Researcher: The target is a TonB C-terminal domain-containing protein from the Klebsiella/Raoultella group, and the binder is a nanobody. Both sequences are numbered straight along the chain.

Target sequence: MKIPIILLAVALAGCSARPVNTIKFPDRAYQYGVYGTVHVQYDVSNDGRIENIVVNDDDEGFFTKQIVNDMKHWRLEKGHPKKAQKLIVAFERDRVRAKGGFLEN

Starting nanobody: DVQLVESGGGVVQPGGSLRLSCVASGYSFRRFLFGWYRQAPGKEREKVAHILNAGYKDYADSAKGRFTISRDESKNTVYLQMNSLRPEDTAAYYCRARILRRGTRYWGQGTLVTVSS

How does this starting design sit?

Modeller: Its three CDR loops cover a patch where a short greasy, aromatic stretch of the target (Y32, V34, Y35, F62) lies beside two acids, D59 and E60. These structures and outcomes all come from computer prediction, judged at the binding interface; nothing is measured. In CDR1, L33 packs against the target's E60 and F62. In CDR2, L52 rests on target Y32, H50 on D59 and E60, and Y56 on R28 and F62. In CDR3, R96, R98 and R105 form salt bridges with the acids, while R101 packs on target Y35 but lies close to R93, which has the same charge. The starting design is the first reference.

Researcher: Step 1 changes CDR3 twice: R to Q at position 98 and R to N at position 102. What is at stake?

Modeller: R98 matters more on paper. It forms a salt bridge with target E60 and its side chain hydrogen-bonds to the backbone of Y35, whereas R102 only grazes Y35. Predicted affinity decreases sharply, and the reference stays as it is. The prediction no longer places the nanobody with confidence, so there are no new contacts to read, and the pair doesn't show which mutation does the harm.

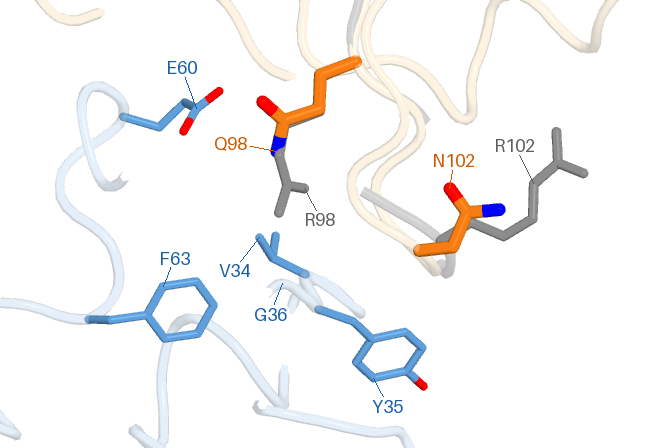
R to Q at position 98 and R to N at position 102, with old side chains in gray, new ones in orange and target residues, including V34, Y35 and E60, in blue, laid onto the earlier pose. Throughout, dashed lines are the polar contacts of just the one model drawn; the text follows the consensus of the predictions, so the two can differ.

Researcher: Step 2 pairs Y to Q at position 56, in CDR2, with R to F at position 101, in CDR3. Y56 packs on target R28 and F62 and hydrogen-bonds to the backbone of E60. Does losing that hurt?

Modeller: Not overall: the pair outperforms the reference in silico, and both mutations carry forward. Q56 now packs on and hydrogen-bonds to target Y32. F101 packs on Y32, G33 and Y35, and its backbone pairs with that of G33. R105 loses its salt bridge with E60 along the way. A likely reason is that F101 swaps a positive charge near R93 for an aromatic ring among aromatic neighbours, though Q56 arrives at the same time.

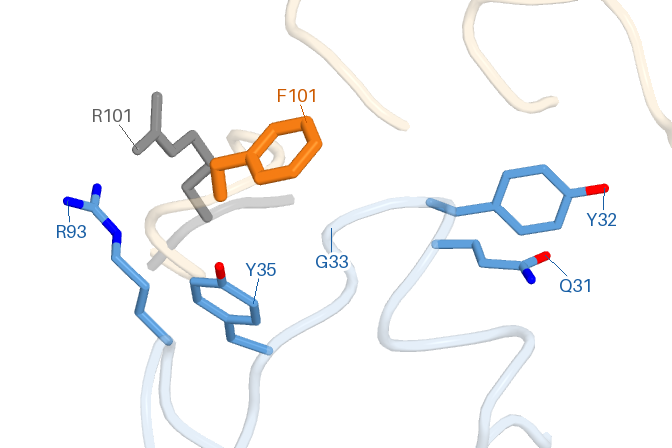
R to F at position 101, with target residues Y32, G33, Y35 and R93.

Researcher: Step 3 stays in CDR2: L to F at position 52 and Q to L at position 56. L52 packs on target Y32 and F62, and Q56 has its hydrogen bond to Y32. Is more grease welcome?

Modeller: Predicted binding is far weaker, so both mutations are dropped. No dependable pose comes back. F may be too bulky for the space L52 fills, and L56 can't keep the side-chain hydrogen bond, but the two effects aren't separated.

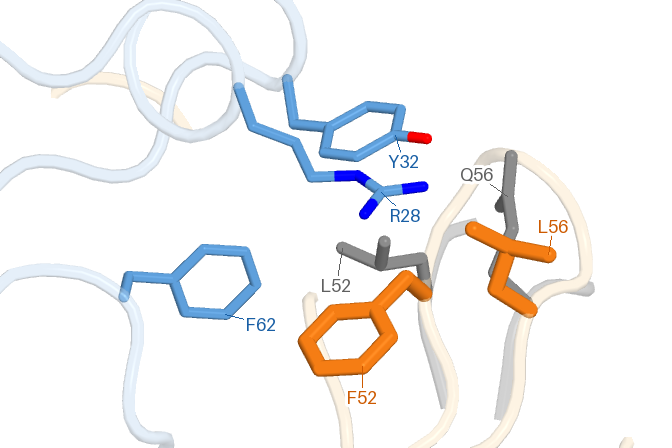
L to F at position 52 and Q to L at position 56, laid onto the earlier pose, with target residues R28, Y32 and F62.

Researcher: Step 4 takes H to N at position 50, in CDR2, and R to Y at position 102, in CDR3. What does H50 do by now?

Modeller: It packs on target E60 and F62, while R102 still makes only marginal contact with Y35. The pair underperforms the reference by a wide margin in silico and isn't kept. Its interface can't be read with confidence. N is smaller than H and has no ring, so it probably covers E60 and F62 less well; the part played by Y102 is unknown.

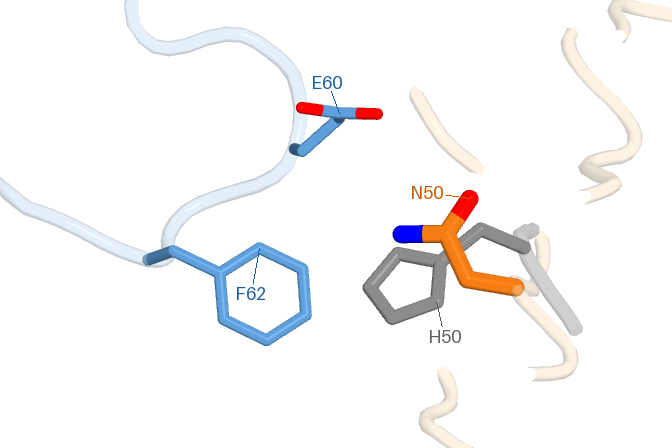
H to N at position 50, with target residues E60 and F62.

Researcher: Step 5 looks gentle: L to V at position 52 and G to A at position 103. L52 lies on target Y32 and F62, and G103, in CDR3, hardly reaches Y35. Does so small a change register?

Modeller: It does, and heavily: predicted affinity drops a long way, and the reference stands. The model can't settle on a pose. V is shorter than L and may fall short of Y32 and F62, but A103 could also contribute.

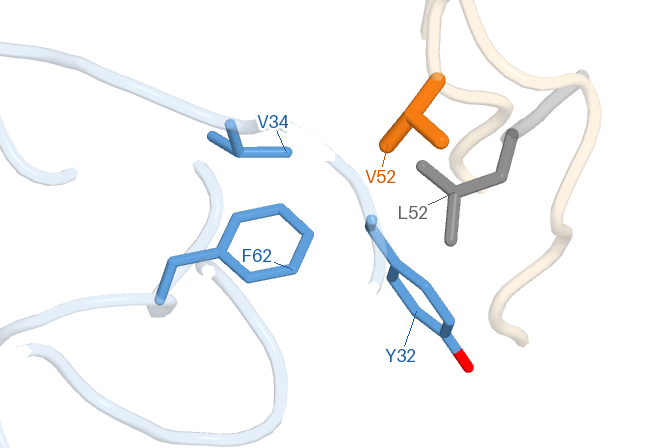
L to V at position 52, with target residues Y32, V34 and F62.

Researcher: Step 6 is a single mutation, R to H at position 98. R98 still holds its salt bridge with target E60 and its hydrogen bond to the backbone of Y35. Can H replace that?

Modeller: Predicted binding is stronger, and H98 joins the reference. H98 hydrogen-bonds to E60 and packs on target V34. Nearby, L100 now packs on V34 too, and the R105 side chain hydrogen-bonds to the backbone of Y35. Y37, in the framework, loses its hydrogen bond to D59. Because H98 is the only change, the gain belongs to it. The smaller, still polar ring probably suits a spot with both an acid and a greasy neighbour.

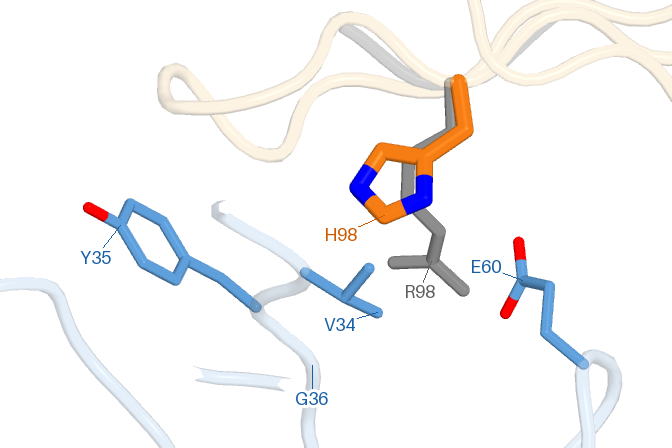
R to H at position 98, with target residues V34, Y35, G36 and E60.

Researcher: Step 7 combines L to I at position 33, in CDR1, with R to T at position 102. L33 packs on target E60 and F62; R102 barely meets Y35. Are these near-neutral?

Modeller: Not quite: predicted affinity decreases, though the pose survives, and neither mutation is kept. I33 holds E60 but loses F62, and T102 touches Y35 as lightly as R102 does. H50 also loses F62, and H98 loses V34. L and I match in size and greasiness, so a difference in shape is the most the contacts suggest.

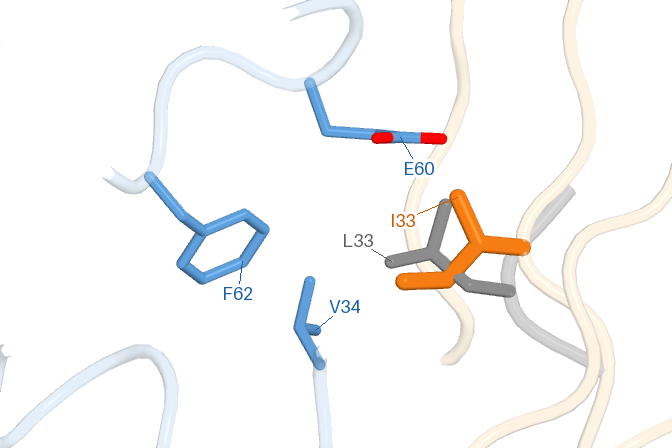
L to I at position 33, with target residues V34, E60 and F62.

Researcher: Step 8 puts L to I at position 52 and G to Q at position 103. The old L52 packs on target Y32 and F62, and G103 has little contact with Y35. What changes?

Modeller: Predicted binding is essentially level with the reference, which therefore stays unchanged. I52 keeps Y32 but gives up F62. Q103 packs on Y35, and Q56 packs on Y32, while L100 loses V34. The gains and losses plausibly offset each other.

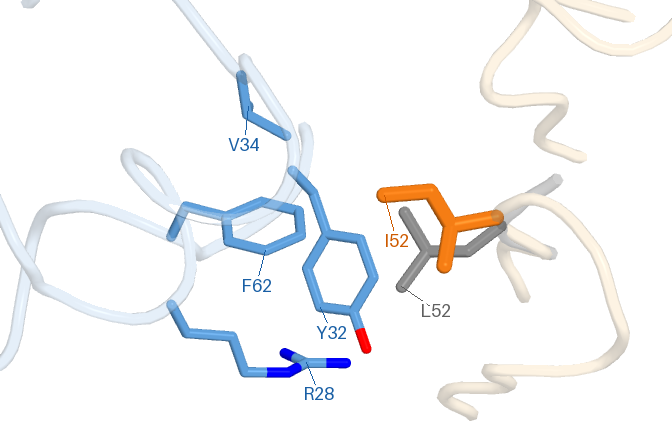
L to I at position 52, with target residues R28, Y32, V34 and F62.

Researcher: Step 9 has L to R at position 100 and G to Q at position 103, both in CDR3. L100 packs on target V34, and G103 is nearly idle beside Y35. Does a longer, charged side chain find a partner?

Modeller: The pair falls far below the reference in silico and is set aside. There is no reliable placement to inspect. A charged R where a greasy L meets V34 is a likely liability, but this step alone can't separate it from Q103.

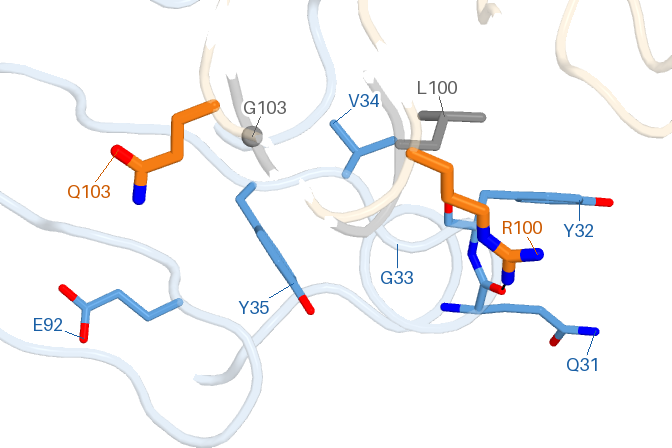
L to R at position 100 and G to Q at position 103, with target residues Y32, G33, V34 and Y35.

Researcher: Step 10 changes R to N at position 96 and H to F at position 98. R96 has salt bridges with target D59 and E60, and H98 packs on V34 and hydrogen-bonds to E60. Can the loop spare these?

Modeller: Apparently not both: predicted affinity decreases greatly, and the reference is untouched. The predicted pose is too uncertain to give contacts. N96 has no charge to offer the two acids, and F98 has no polar group for E60, so either loss could matter.

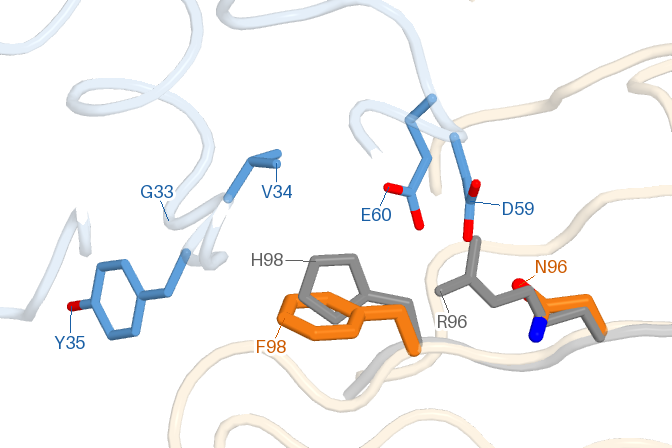
R to N at position 96 and H to F at position 98, laid onto the earlier pose, with target residues V34, D59 and E60.

Researcher: Step 11 brings L to D at position 100 and F to N at position 101. L100 packs on target V34; F101 packs on Y32 and G33, with a backbone-to-backbone hydrogen bond to G33. What follows?

Modeller: Predicted binding is much weaker, and both mutations are left out. The nanobody has no clear position in the model. Two greasy side chains give way to polar ones at a greasy part of the target, which is probably unfavourable, though the shares can't be divided.

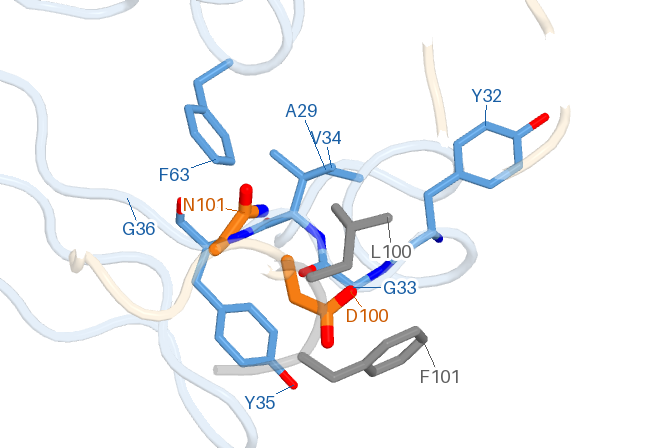
L to D at position 100 and F to N at position 101, laid onto the earlier pose, with target residues Y32, G33, V34 and Y35.

Researcher: Step 12 tests L to R at position 100 by itself. L100 still packs on target V34. Is R tolerable when nothing else moves?

Modeller: No: the single mutation underperforms badly in silico, so L100 stays. Here the contacts can be read. The R100 side chain hydrogen-bonds to the backbone of Y32, and F101 gains packing on Y35, yet the packing on V34 is gone and L33 loses both E60 and F62. The new hydrogen bond probably doesn't repay the greasy contact it replaces. The harm here is R100's own.

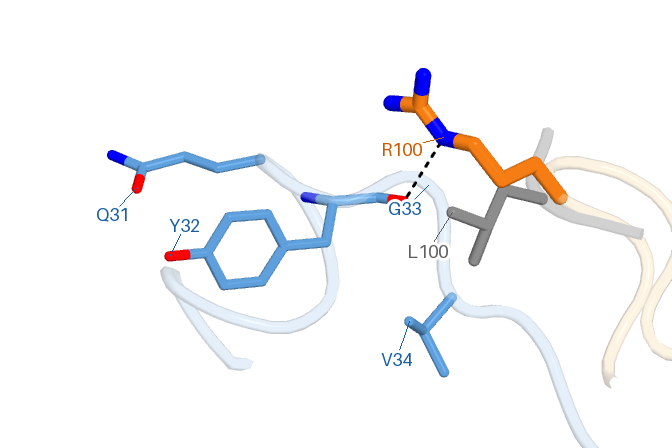
L to R at position 100, with target residues Y32, G33 and V34.

Researcher: Step 13 has G to Q at position 103 and R to K at position 105, both in CDR3. G103 does little at Y35, but R105 has a salt bridge with target E60 and a hydrogen bond to the backbone of Y35. Is that a fair trade?

Modeller: Predicted affinity increases, and both mutations enter the reference. Q103 packs on Y35 and G36, and its side chain hydrogen-bonds to T37, to both side chain and backbone. K105 keeps only faint contact with Y35 and G36. H98 and L100 lose V34, while L33 gains it. The polar Q103 probably pays for what R105 gives up, but the two mutations arrive together.

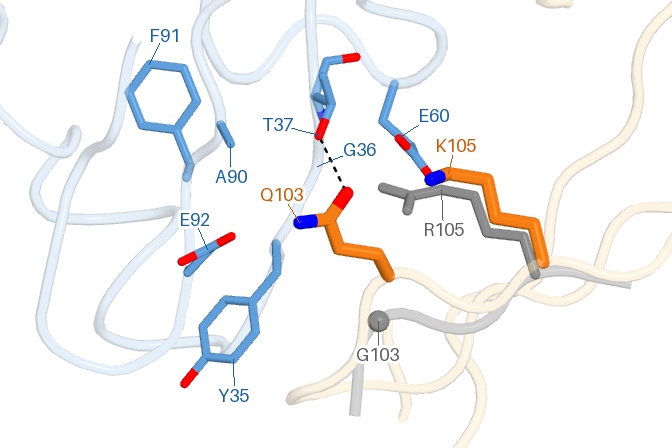
G to Q at position 103 and R to K at position 105, with target residues Y35, G36, T37 and E60.

Researcher: Step 14 changes H to D at position 98 and F to S at position 101. H98 hydrogen-bonds to target E60 and to the backbone of Y35; F101 packs on G33 and Y35 and keeps its backbone bond to G33. How does that go?

Modeller: Predicted binding is far weaker than the reference's, and neither mutation is adopted. No pose is firm enough to describe. D98 would bring a negative charge towards E60, and S101 has no ring to pack; both are plausible costs.

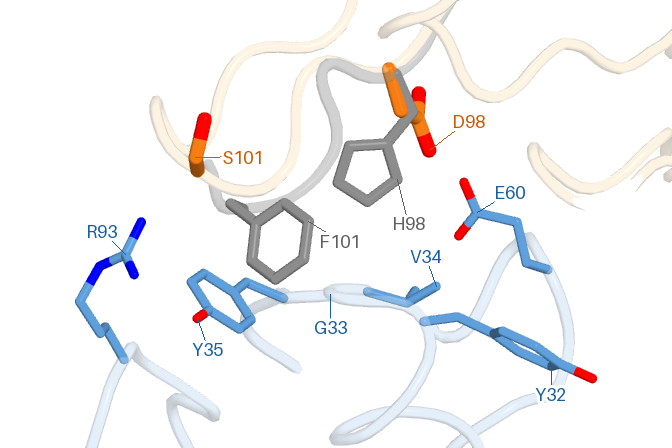
H to D at position 98 and F to S at position 101, laid onto the earlier pose, with target residues G33, Y35 and E60.

Researcher: Step 15 has R to W at position 96 and R to Y at position 102. R96 still bridges target D59 and E60, while R102 skims G33 and Y35. Could aromatic rings do the work?

Modeller: The pair trails the reference by a large margin in silico, so both R residues remain. Confidence in the pose is lost. W96 can't supply the positive charge that R96 offers the acids, which is a likely part of the problem, with Y102 a possible contributor.

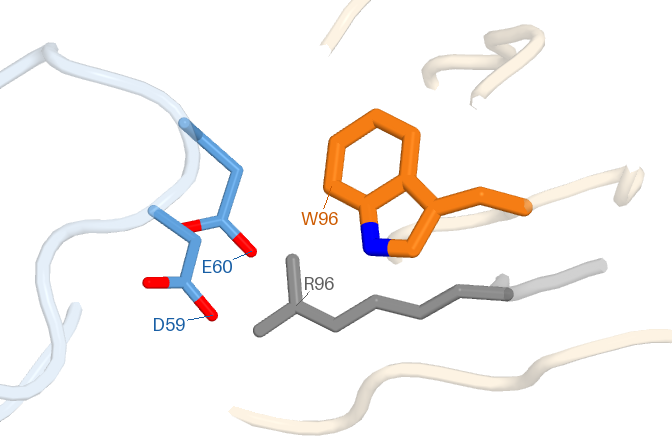
R to W at position 96, with target residues D59 and E60.

Researcher: Step 16 uses K twice: L to K at position 52 and R to K at position 102. L52 packs on target Y32; R102 stays at the fringe near G33 and Y35. Does position 52 accept a charge?

Modeller: Predicted affinity falls steeply, and the reference holds. The model offers no settled pose. K102 keeps the charge of R102, so the charge newly placed at position 52, against Y32, looks the likelier fault, though that isn't isolated.

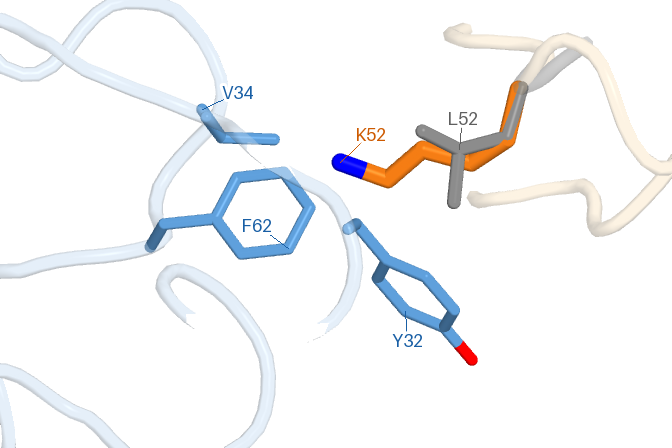
L to K at position 52, laid onto the earlier pose, with target residues Y32, V34 and F62.

Researcher: Step 17 pairs L to I at position 52 with R to T at position 102. The contacts of L52 with target Y32 and of R102 with G33 and Y35 are as before. Do these mutations matter in this background?

Modeller: They outperform the reference in silico, and both carry forward. I52 still packs on Y32, and T102 remains at the edge of G33 and Y35. The visible differences lie elsewhere: Q56 regains its hydrogen bond to Y32, and H98 and L100 pack on V34 again, while L33 loses V34. I keeps position 52 greasy, which fits, but the contacts don't say which mutation brings the gain.

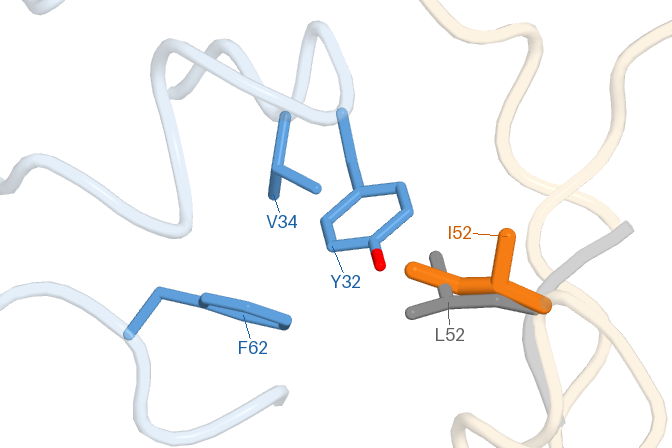
L to I at position 52, with target residues Y32, V34 and F62.

Researcher: Step 18 changes L to F at position 33 and F to I at position 101. L33 packs on target E60 and F62; F101 packs on Y32, G33 and Y35. Both stay greasy, so is that enough?

Modeller: It isn't: predicted binding weakens severely, and the reference remains. The complex has no confident arrangement. F33 is bulkier than L33, and I101 lacks an aromatic ring for Y32 and Y35; either could be to blame.

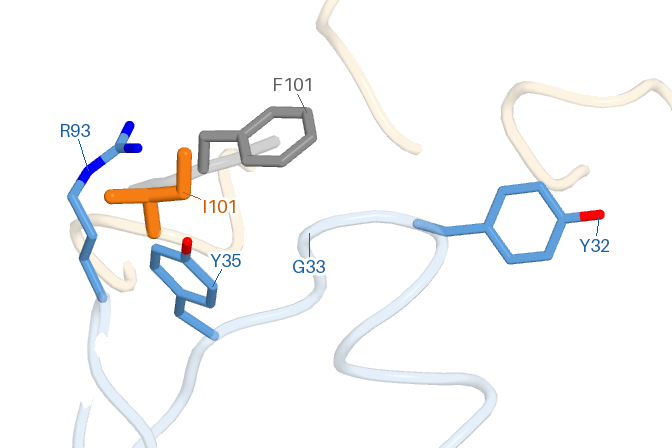
F to I at position 101, laid onto the earlier pose, with target residues Y32, G33, Y35 and R93.

Researcher: Step 19 places Y at both positions: L to Y at position 33 and F to Y at position 101. The old contacts are the same as in step 18. Does keeping the ring at position 101 help?

Modeller: Not in this pair, which does far worse than the reference in silico and isn't kept. Again the pose can't be trusted. Y adds a polar hydroxyl at two packed positions, and extra bulk at position 33, a probable cost that can't be assigned to one site.

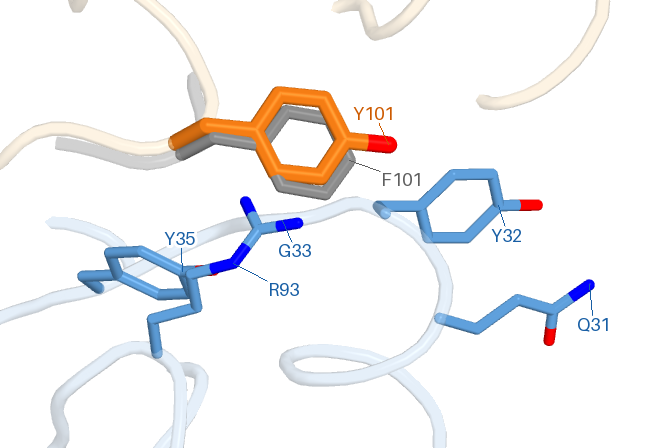
F to Y at position 101, with target residues Y32, G33, Y35 and R93.

Researcher: Which design is best overall, then?

Modeller: The one from step 17, predicted to bind far more strongly than the starting design. It carries L52I, Y56Q, R98H, R101F, R102T, G103Q and R105K.

Best design: DVQLVESGGGVVQPGGSLRLSCVASGYSFRRFLFGWYRQAPGKEREKVAHIINAGQKDYADSAKGRFTISRDESKNTVYLQMNSLRPEDTAAYYCRAHILFTQTKYWGQGTLVTVSS

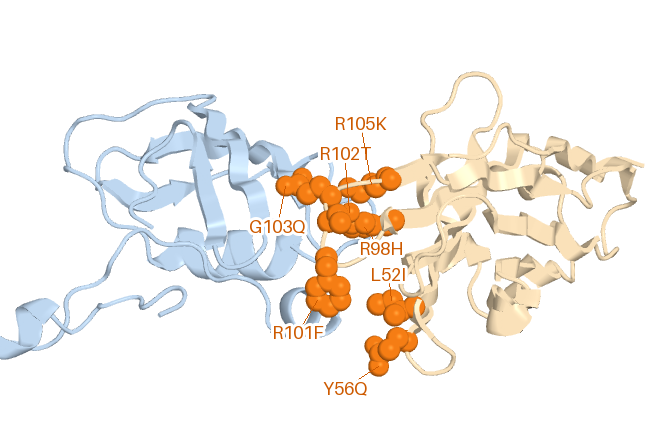
The whole final complex, with the target in pale blue, the binder in pale orange and the side chains that differ from the start as orange spheres.

Researcher: What does this target want from a binder?

Modeller: The predictions favor a greasy and aromatic centre with well-placed polar contacts around it. Position 101 favors F against target Y32, G33 and Y35; N, S, I and Y all do far worse, though always alongside another mutation. Position 100 favors L against V34, and R there is clearly harmful by itself. Position 52 favors L or I on Y32, while F, V and K appear only in failing pairs. Position 33 favors L on E60 and F62, with I, F and Y all in weaker pairs.

Around that centre, position 98 favors H, which serves both E60 and V34; this is the best-isolated gain. Position 96 favors R facing D59 and E60, since the pairs that remove its charge do far worse. Q at position 103 reaches T37, and Q at position 56 reaches Y32, but their gains come in pairs. H50 is best left alone on present evidence, and position 102 has too little contact to explain its results.

The things to avoid are charge in the greasy centre, a negative charge facing E60, and bulk added at positions 33 or 52. All of this is what the models favor; whether any of these designs truly binds remains unknown.